A helix that mixes carboxylates with alanines is an awkward surface to bind. Its acidic side chains give up water at a cost, while its methyl groups offer only shallow relief to grip. The site considered here, on a bacterial SCP2 domain-containing protein, poses this problem to a nanobody. All structures and binding outcomes below are computed predictions, and none has been measured.

The target sequence: MRFLTAEWVDALDAALDAAHDVAEATRGIELVVQQEIHFAPEGDSAFHMSFQRGRVSARHGRHAEPDICFSQDYDTAVAIATGRLSAQTAFLQHRLRVQGDVVRLLEYQGALARVADVFAQLRENTEY

The starting nanobody: EVQLVESGGGLVQAGGSLRLSCVASGITISSNTMAWYRQPPGNERDWVATIVYSVTLYADSVKGRFTVSRDNAKNTLYLQMNSLEPEDTATYYCWDKENDIWGQGTLVTVSS

In silico complex, binder last:
């Protein structure tokens, strides 16, 4: 499946639903994170993740009221998703723009690292 | 009526193999997210495997031994279980995520 397609987002949602360690790590979190990706092979792409006190879901498209929005180009998204670039480095290099409730994002860093493990799980089935 | 019906469970010796089937009726599962869960005796229900489109995901405890697949023509989900261990003893359930429907379960007992 191609990275950031509806199929890929559905696979991400299924993987998040199955991940017990993500559920435990995110039990204290309520947050909506929007992802905006520019210049993907099929055009601009968007998806969002909802954290609801241990239940994490992913949906294609845009949420009406995100708490945080990440904006990046496709090459940056691929580099982060494949572990070649950290999100922190991407932010410092102005390759990743972060808007919204950054304080809550920083509070939740440890828990969000468990979500990155799910992206790694999908890597072998993903075409970048 | 919408149903998921599991079959193929039974008693098997350690190191053996079984194939479980989950036949769907009243719905088409070909594009649905489908999963296998298991409930060991006296324990909570644990995730085993998920299939979404052509992607398969496995719990660490079964990776390399179990294979989830589906046959769209037969509207059937499969779980091939190889190299079975006594710890695999459980009631196995299939789940359709889109419809939030569970089957009745099929018991697998692995003897040492």
């Amino acid at each position: 499946m191609r990275f950031l397609t509806a199929e890929w987002v559905d696979a991400l949602d299924a993987a998040l639903d199955a991940a017990h360690d993500v559920a435990e790590a995110t039990r204290g979190i309520e947050l909506v994170v929007q992802q905006e990706i520019h210049f993907a092979p099929e055009g601009d792409s968007a998806f969002h993740m909802s954290f609801q006190r241990g239940r994490v879901s992913a949906r294609h498209g845009r949420h009406a009221e995100p708490d945080i929005c990440f904006s990046q180009d496709y090459d940056t998204a691929v580099a982060i998703a494949t572990g070649r670039l950290s999100a922190q480095t991407a932010f410092l290099q102005h390759r990743l723009r972060v808007q919204g409730d950054v304080v809550r994002l920083l509070e939740y860093q440890g828990a969000l690292a468990r979500v990155a493990d799910v992206f790694a799980q999908l890597r072998e089935n993903t075409e970048y | 009526e919408v149903q998921l019906v599991e079959s193929g469970g039974g008693l098997v010796q350690a190191g053996g193999s079984l194939r479980l089937s989950c036949v769907a009726s009243g719905i088409t599962i070909s594009s649905n997210t489908m999963a296998w869960y298991r409930q060991p005796p006296g324990n909570e229900r644990d995730w085993v495997a998920t299939i979404v489109y052509s992607v398969t995901l496995y719990a660490d405890s079964v990776k390399g031994r179990f294979t989830v697949s589906r046959d769209n023509a037969k509207n059937t989900l499969y779980l091939q279980m190889n190299s079975l261990e006594p710890e695999d003893t459980a009631t196995y359930y299939c789940w359709d995520k889109e419809n939030d429907i569970w089957g009745q379960g099929t018991l697998v007992t692995v003897s040492s």

Residues are numbered sequentially along each chain, without an antibody numbering scheme. Each mutant is compared with the working design, the best one so far, which at first is the starting nanobody.

In the starting model, the binder's CDR2 loop lies along the target's first helix. Its Val52, Tyr53 and Leu57 cover the stretch from target Glu7 to Ala15, and its Val55 meets target Met1 and Asn125. On the same helix, the binder's framework Trp47 rests on Ala18 and its CDR3 Lys97 pairs with Asp13.

## Trp95 to Arg

The binder's Trp95, in CDR3, only grazes target Asp17. What happens when it becomes Arg?

The mutation is predicted to diminish binding. No reliable pose emerges, so although a cation beside an aspartate looks sensible, there is no evidence that the pair forms in this setting. The old contact is too faint to explain the loss, and Trp95 stays.

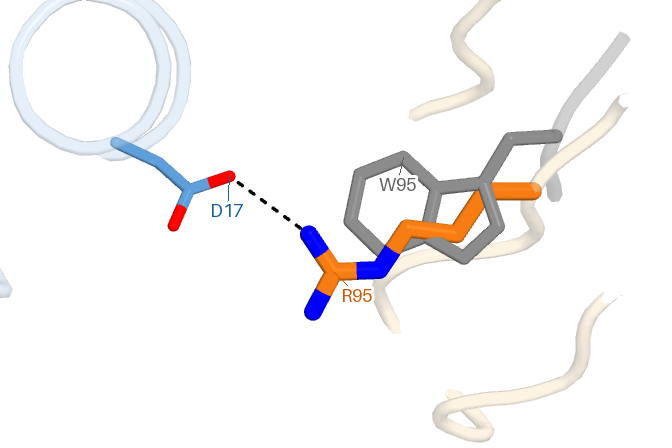
Trp95 to Arg near target Asp17, with the old side chain gray, the new one orange and target residues blue, as in all the close-ups. Throughout, dashed lines are the polar contacts of just the one model drawn; the text goes by what most predictions agree on, which may be fewer bonds.

## Val55 to Thr

Binder Val55, in CDR2, lies against target Met1 and Asn125. Does it matter if Thr puts a hydroxyl in place of one methyl?

Predicted binding is essentially unchanged. Thr55 keeps those neighbors and hydrogen-bonds to target Glu7. Binder Lys97 packs against Asp13 and gains a salt bridge to Asp17, while binder Leu57 trades Ala15 for Leu122 and Tyr53 stops packing on Asp10. The gains and losses may simply cancel, and the working design keeps Val55.

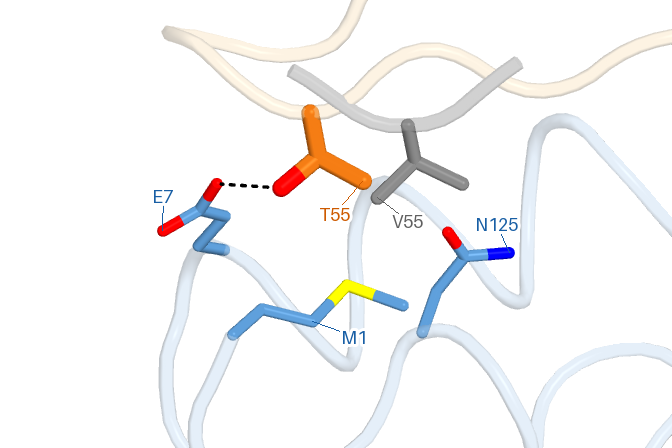
Val55 to Thr, with target Met1, Glu7 and Asn125.

## Thr33 to Val

In CDR1, binder Thr33 makes only glancing contact with target Ala14. How does Val, similar in shape but wholly nonpolar, compare?

Here the prediction is diminished binding, and the mutant cannot be placed with confidence. The contacts give no explanation, though the hydroxyl might help support the binder's own loops. Thr33 is retained.

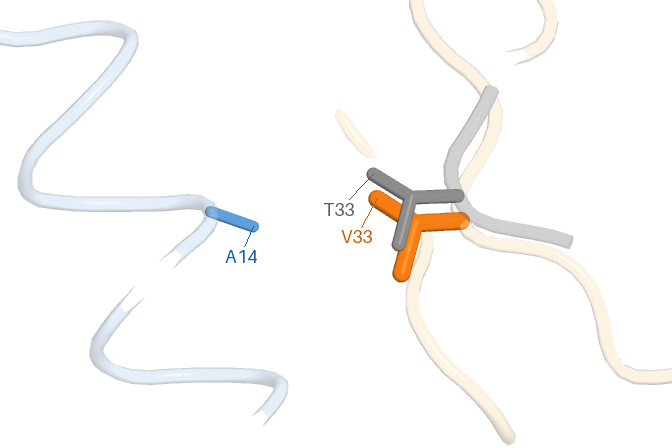
Thr33 to Val, with target Ala14.

## Val52 to Phe

Binder Val52, in CDR2, nestles against target Asp10, Ala11 and Ala14. What does the aromatic ring of Phe do here?

It is predicted to diminish binding, leaving no dependable model of the complex. Alanines let a partner come close to the helix backbone, so a space that fits valine probably has little room for a ring. Val52 remains.

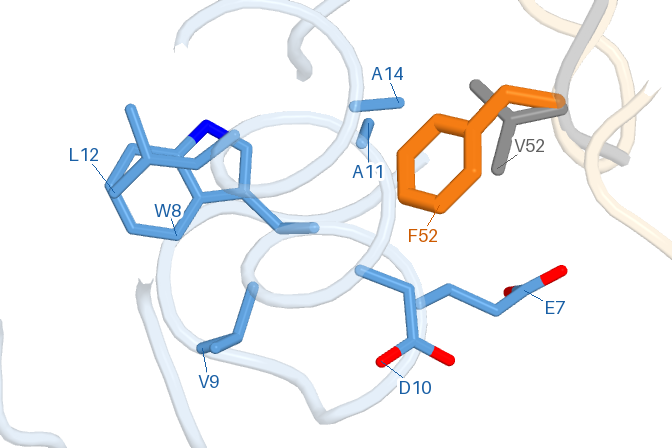
Val52 to Phe, with the mutant laid onto the earlier design's pose beside target Glu7 through Leu12 and Ala14.

## Lys97 to Asn

The binder's Lys97, in CDR3, forms a salt bridge with target Asp13. How does the design respond to Asn, which is polar but neutral?

Predicted binding diminishes, and no convincing pose is found. Asn can donate hydrogen bonds, but it lacks both the charge and the reach that lysine presumably needs to engage the carboxylate. The working design keeps Lys97.

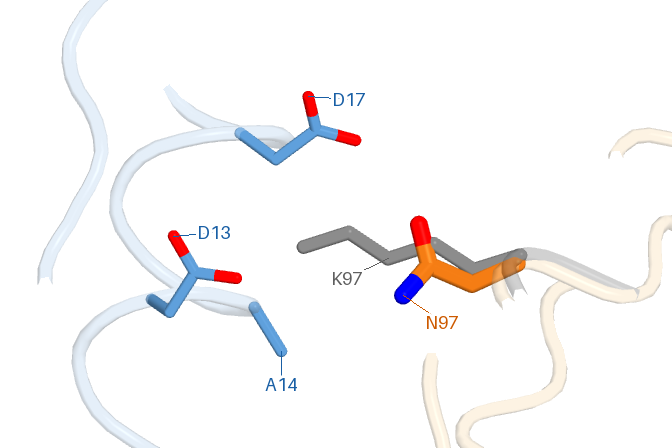
Lys97 to Asn, with the mutant laid onto the earlier design's pose beside target Asp13, Ala14 and Asp17.

## Leu57 to Val

Binder Leu57, in CDR2, sits on target Ala15. What follows from shortening it to Val?

This mutant is expected to have diminished binding, and its position on the target is uncertain. Val is still hydrophobic, but it branches nearer the backbone and may fall short of the surface that leucine reaches. Leu57 stays.

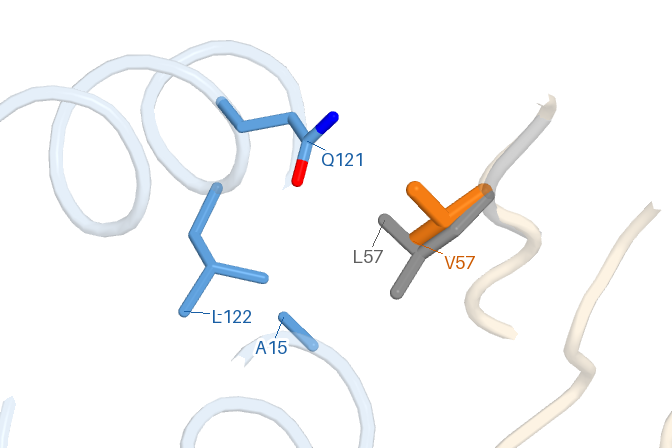
Leu57 to Val, with the mutant laid onto the earlier design's pose beside target Ala15, Gln121 and Leu122.

## Tyr53 to His

The binder's Tyr53, in CDR2, lies against target Glu7 and Asp10 and hydrogen-bonds to Asp10. What is the effect of the smaller ring of His?

The mutation is predicted to boost binding greatly. His53 preserves tyrosine's contacts, and the new ones appear elsewhere on the binder: Ser54 hydrogen-bonds to target Glu7, Leu57 reaches Leu122, and Lys97 adds a salt bridge to Asp17. A compact ring may let the loop settle more snugly while still satisfying Asp10. This mutant becomes the working design.

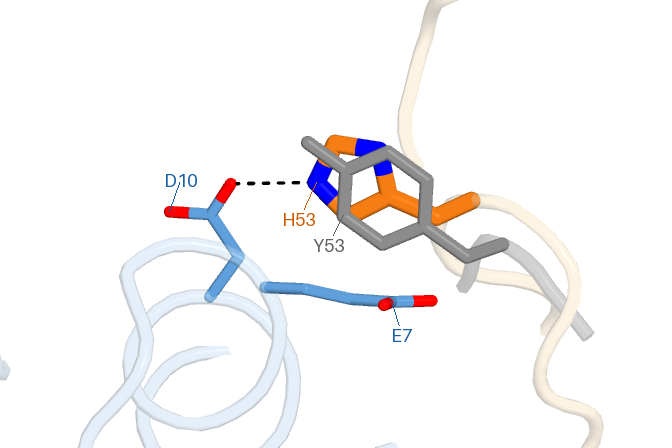
Tyr53 to His, with target Glu7 and Asp10.

## Lys97 to Ser

Binder Lys97 now forms salt bridges with target Asp13 and Asp17 and packs against the latter, but it also lies near the like charge of target Arg59. How does a small, neutral Ser fare?

A steep drop in binding is predicted, with no trustworthy pose. Any relief from repulsion seems to be outweighed by losing the aspartate pairings. As with Asn, the likely shortcoming is a lack of charge and length, and Lys97 is kept.

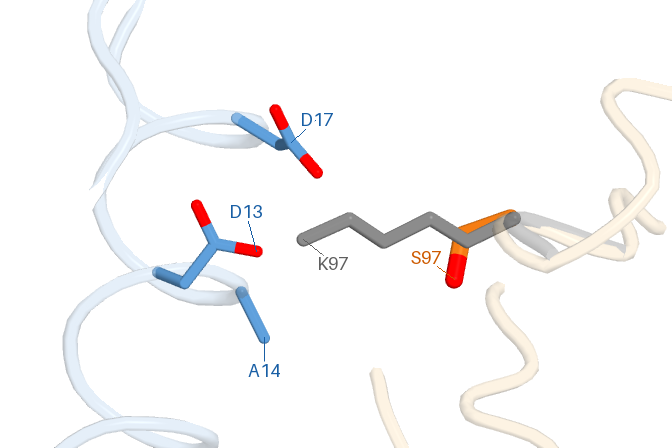
Lys97 to Ser, with the mutant laid onto the earlier design's pose beside target Asp13, Ala14 and Asp17.

## Trp95 to Arg, with His53

Binder Trp95 still just brushes target Asp17. What does Arg do there now that the binder carries His53?

This time it is predicted to boost binding. Arg95 forms a salt bridge with Asp17, while binder Lys97 gives up its own bridge to that residue and Leu57 loses touch with target Leu122. Only His53 distinguishes this mutant from the earlier Arg95 mutant, so the histidine may secure a pose in which arginine can find its partner. A mutation's value can depend on its background. Arg95 joins His53 in the working design.

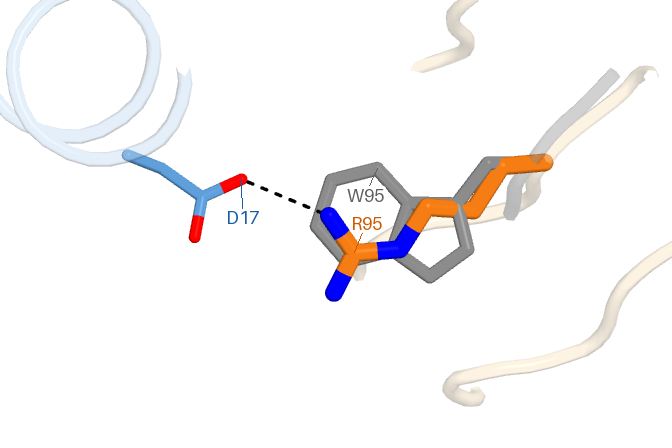
Trp95 to Arg, with target Asp17.

## Tyr58 to Trp

Binder Tyr58, in CDR2, hardly reaches target Gln121. Does the larger ring system of Trp make a difference?

The models predict a boost in binding. Trp58 itself is still only marginally in contact with Gln121, but binder Leu57 regains target Leu122 and Lys97 now packs against Ala14. The benefit is probably indirect, perhaps a small adjustment in how CDR2 sits. Trp58 is carried forward with His53 and Arg95.

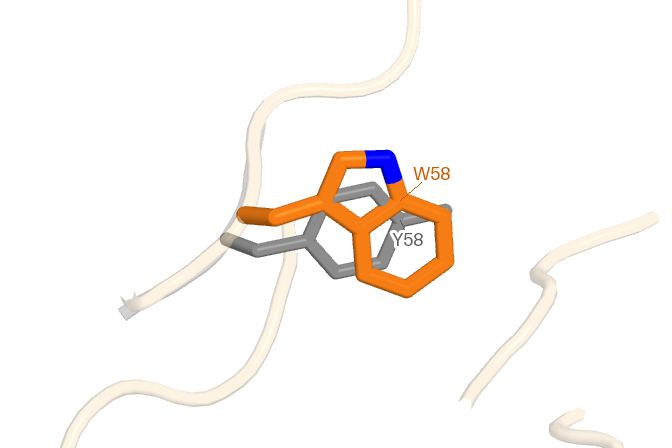
Tyr58 to Trp, with no target residue close enough to be drawn.

## His53 to Arg

Binder His53 rests on target Glu7 and Asp10, with a hydrogen bond to Asp10. What does the full positive charge of Arg bring to this acidic patch?

It is predicted to diminish binding sharply. Arg53 does form a salt bridge with Asp10 and packs on Glu7, but it no longer packs on Asp10, and binder Val52 loses target Ala14. The long side chain may pair its charge at the expense of the loop's close fit. His53 stays.

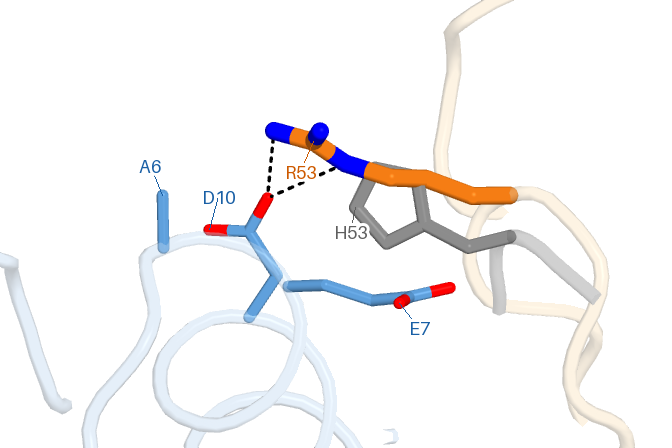
His53 to Arg, with target Ala6, Glu7 and Asp10.

## His53 to Met

The same binder histidine, which packs on Glu7 and Asp10 and hydrogen-bonds to the latter, is changed to Met. How does a flexible, nonpolar chain behave here?

Predicted binding is greatly diminished. The nanobody adopts a different pose, with Met53 against target Gln99 and Gly100. Methionine has no side-chain donor for Asp10, which plausibly removes an anchor of the original arrangement. The working design is unchanged.

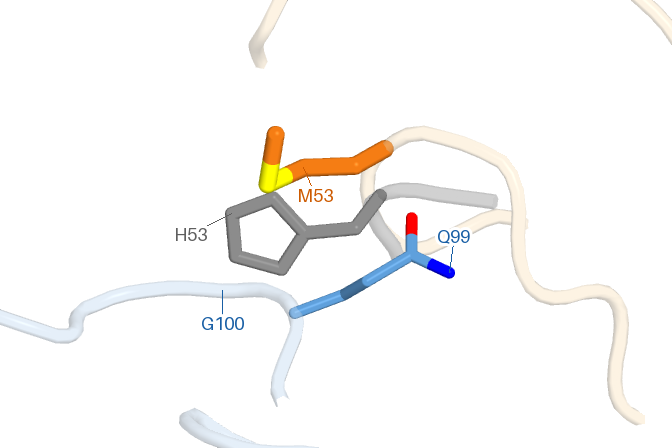
His53 to Met, with the old binder laid onto the new pose beside target Gln99 and Gly100.

## Val52 to Ile

Binder Val52 continues to touch target Asp10, Ala11 and Ala14. What comes of adding a single carbon to make Ile?

Even this small mutation is predicted to diminish binding severely. The pose changes, and Ile52 ends up on target Gly100. Together with the Phe mutant, this suggests a tight size limit against the helix. Val52 is retained.

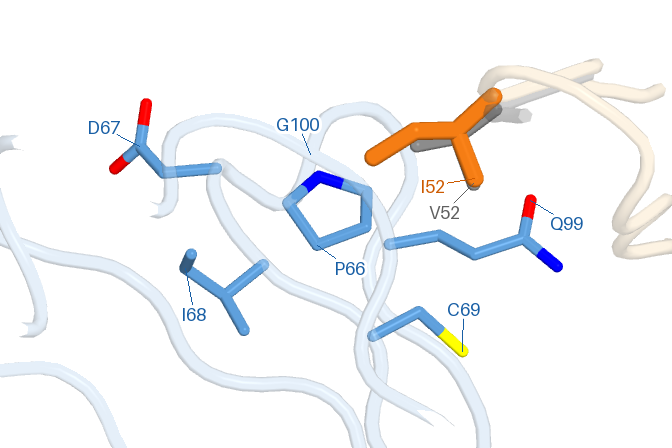
Val52 to Ile, with the old binder laid onto the new pose beside target Pro66 through Cys69, Gln99 and Gly100.

## Arg95 to Lys

The binder's Arg95 makes a salt bridge with target Asp17. How does Lys, with the same charge, compare?

Binding is predicted to diminish. Lys95 only skims Asp17, and the salt bridge is gone. Arginine's longer reach and broad guanidinium group probably span a gap that lysine cannot, so Arg95 remains.

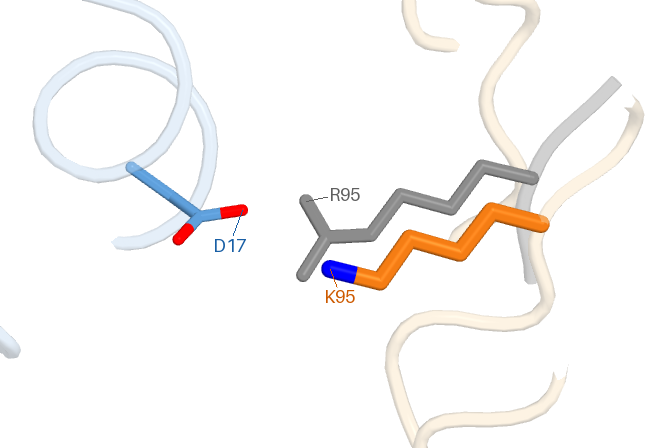
Arg95 to Lys, with target Asp17.

## Leu57 to Tyr

Binder Leu57 now packs against target Ala14, Ala15 and Leu122. What happens with Tyr in its place?

A large loss of binding is predicted, and the complex cannot be modelled confidently. A rigid ring tipped with a hydroxyl may be too bulky and too polar for this nonpolar niche between helices. The working design keeps Leu57.

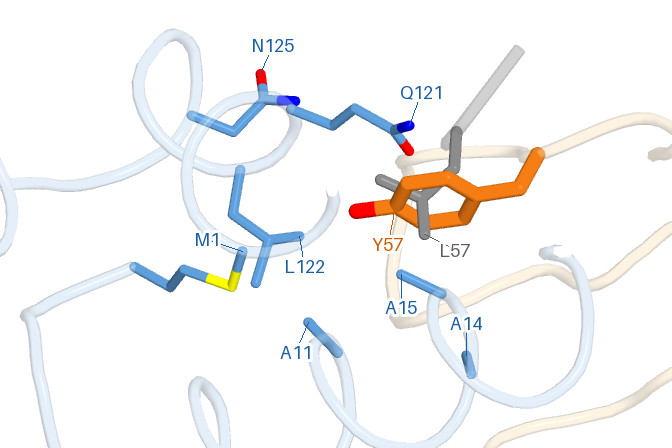
Leu57 to Tyr, with target Met1, Ala11, Ala14, Ala15, Gln121, Leu122 and Asn125.

## Leu57 to Arg

Binder Leu57, on the same patch of Ala14, Ala15 and Leu122, is changed to Arg. How does a flexible, charged chain fare there?

This too is predicted to diminish binding greatly, without a credible pose. Although the target helix is acidic, leucine's immediate partners are nonpolar, so the charge would probably be buried unpaired. Taken with Val and Tyr, the result suggests that both size and hydrophobicity matter. Leu57 stays.

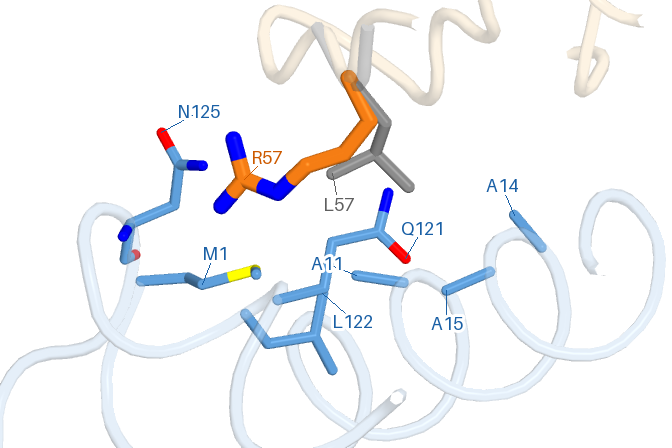
Leu57 to Arg, with the mutant laid onto the earlier design's pose beside target Met1, Ala11, Ala14, Ala15, Gln121, Leu122 and Asn125.

## His53 to Tyr

Binder His53 packs on target Glu7 and Asp10 and hydrogen-bonds to Asp10. With Arg95 and Trp58 present, what does restoring the original Tyr do?

The reversal is predicted to diminish binding by a wide margin. Tyr53 makes the same contacts as histidine, but binder Ser54 loses its hydrogen bond to Glu7. That bond arrived with His53 and leaves with it, supporting the inference that the smaller ring helps position its neighbor. His53 is kept.

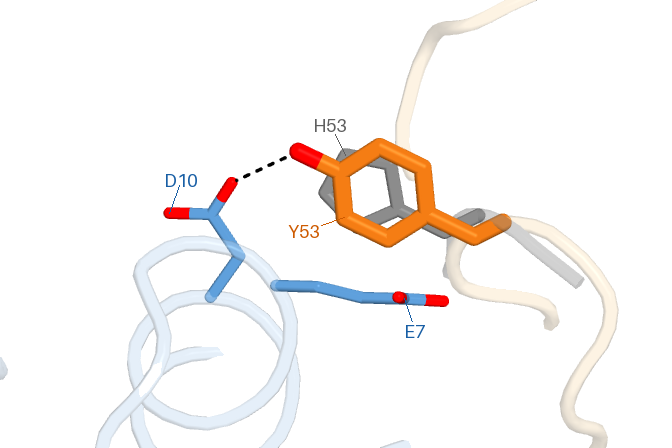
His53 to Tyr, with target Glu7 and Asp10.

## The resulting design

The best design overall combines Tyr53 to His, Tyr58 to Trp and Trp95 to Arg. It is predicted to bind far better than the starting nanobody, and its interface is modelled with confidence.

Its sequence: EVQLVESGGGLVQAGGSLRLSCVASGITISSNTMAWYRQPPGNERDWVATIVHSVTLWADSVKGRFTVSRDNAKNTLYLQMNSLEPEDTATYYCRDKENDIWGQGTLVTVSS

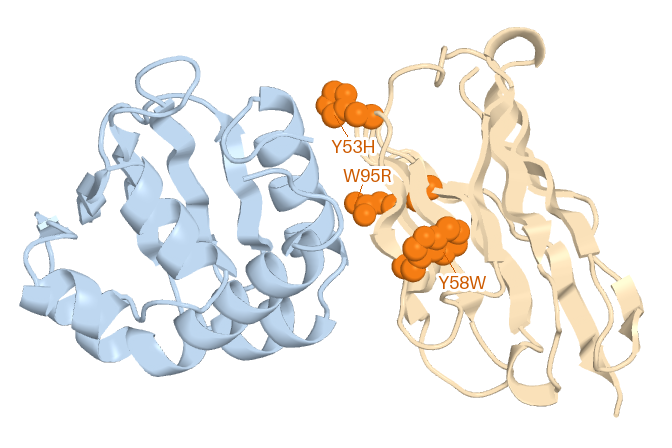
The whole final complex, with the target pale blue, the binder pale orange and the side chains that differ from the start shown as orange spheres.

## What this target wants

The predictions favor a binder that fits closely over the helix's alanines and gives the surrounding carboxylates well-placed partners. For the nonpolar fit, they favor a small Val52 against target Asp10, Ala11 and Ala14, and an aliphatic Leu57 against Ala14, Ala15 and Leu122. Binder Trp47 covers Ala18, though it is never varied.

Among the acidic residues, target Asp10 is best served by the compact hydrogen-bonding ring of binder His53, with Ser54 engaging Glu7. Target Asp13 pairs with the long, positive Lys97, and Asp17 with Arg95, which helps only once His53 is present. The final model also has a salt bridge between binder framework Lys63 and target Glu124, whose contribution is untested. At the binder's edges, position 55 accepts Val or Thr, position 58 prefers Trp to Tyr, and position 33 prefers Thr to Val.

The predictions argue against enlarging Val52, putting a shorter, aromatic or charged residue at 57, and using a short neutral one at 97. They also disfavor Tyr, Arg or Met at 53 and Lys at 95. On this acidic surface, a positive charge appears to help only where it reaches a carboxylate without disturbing the packing around it.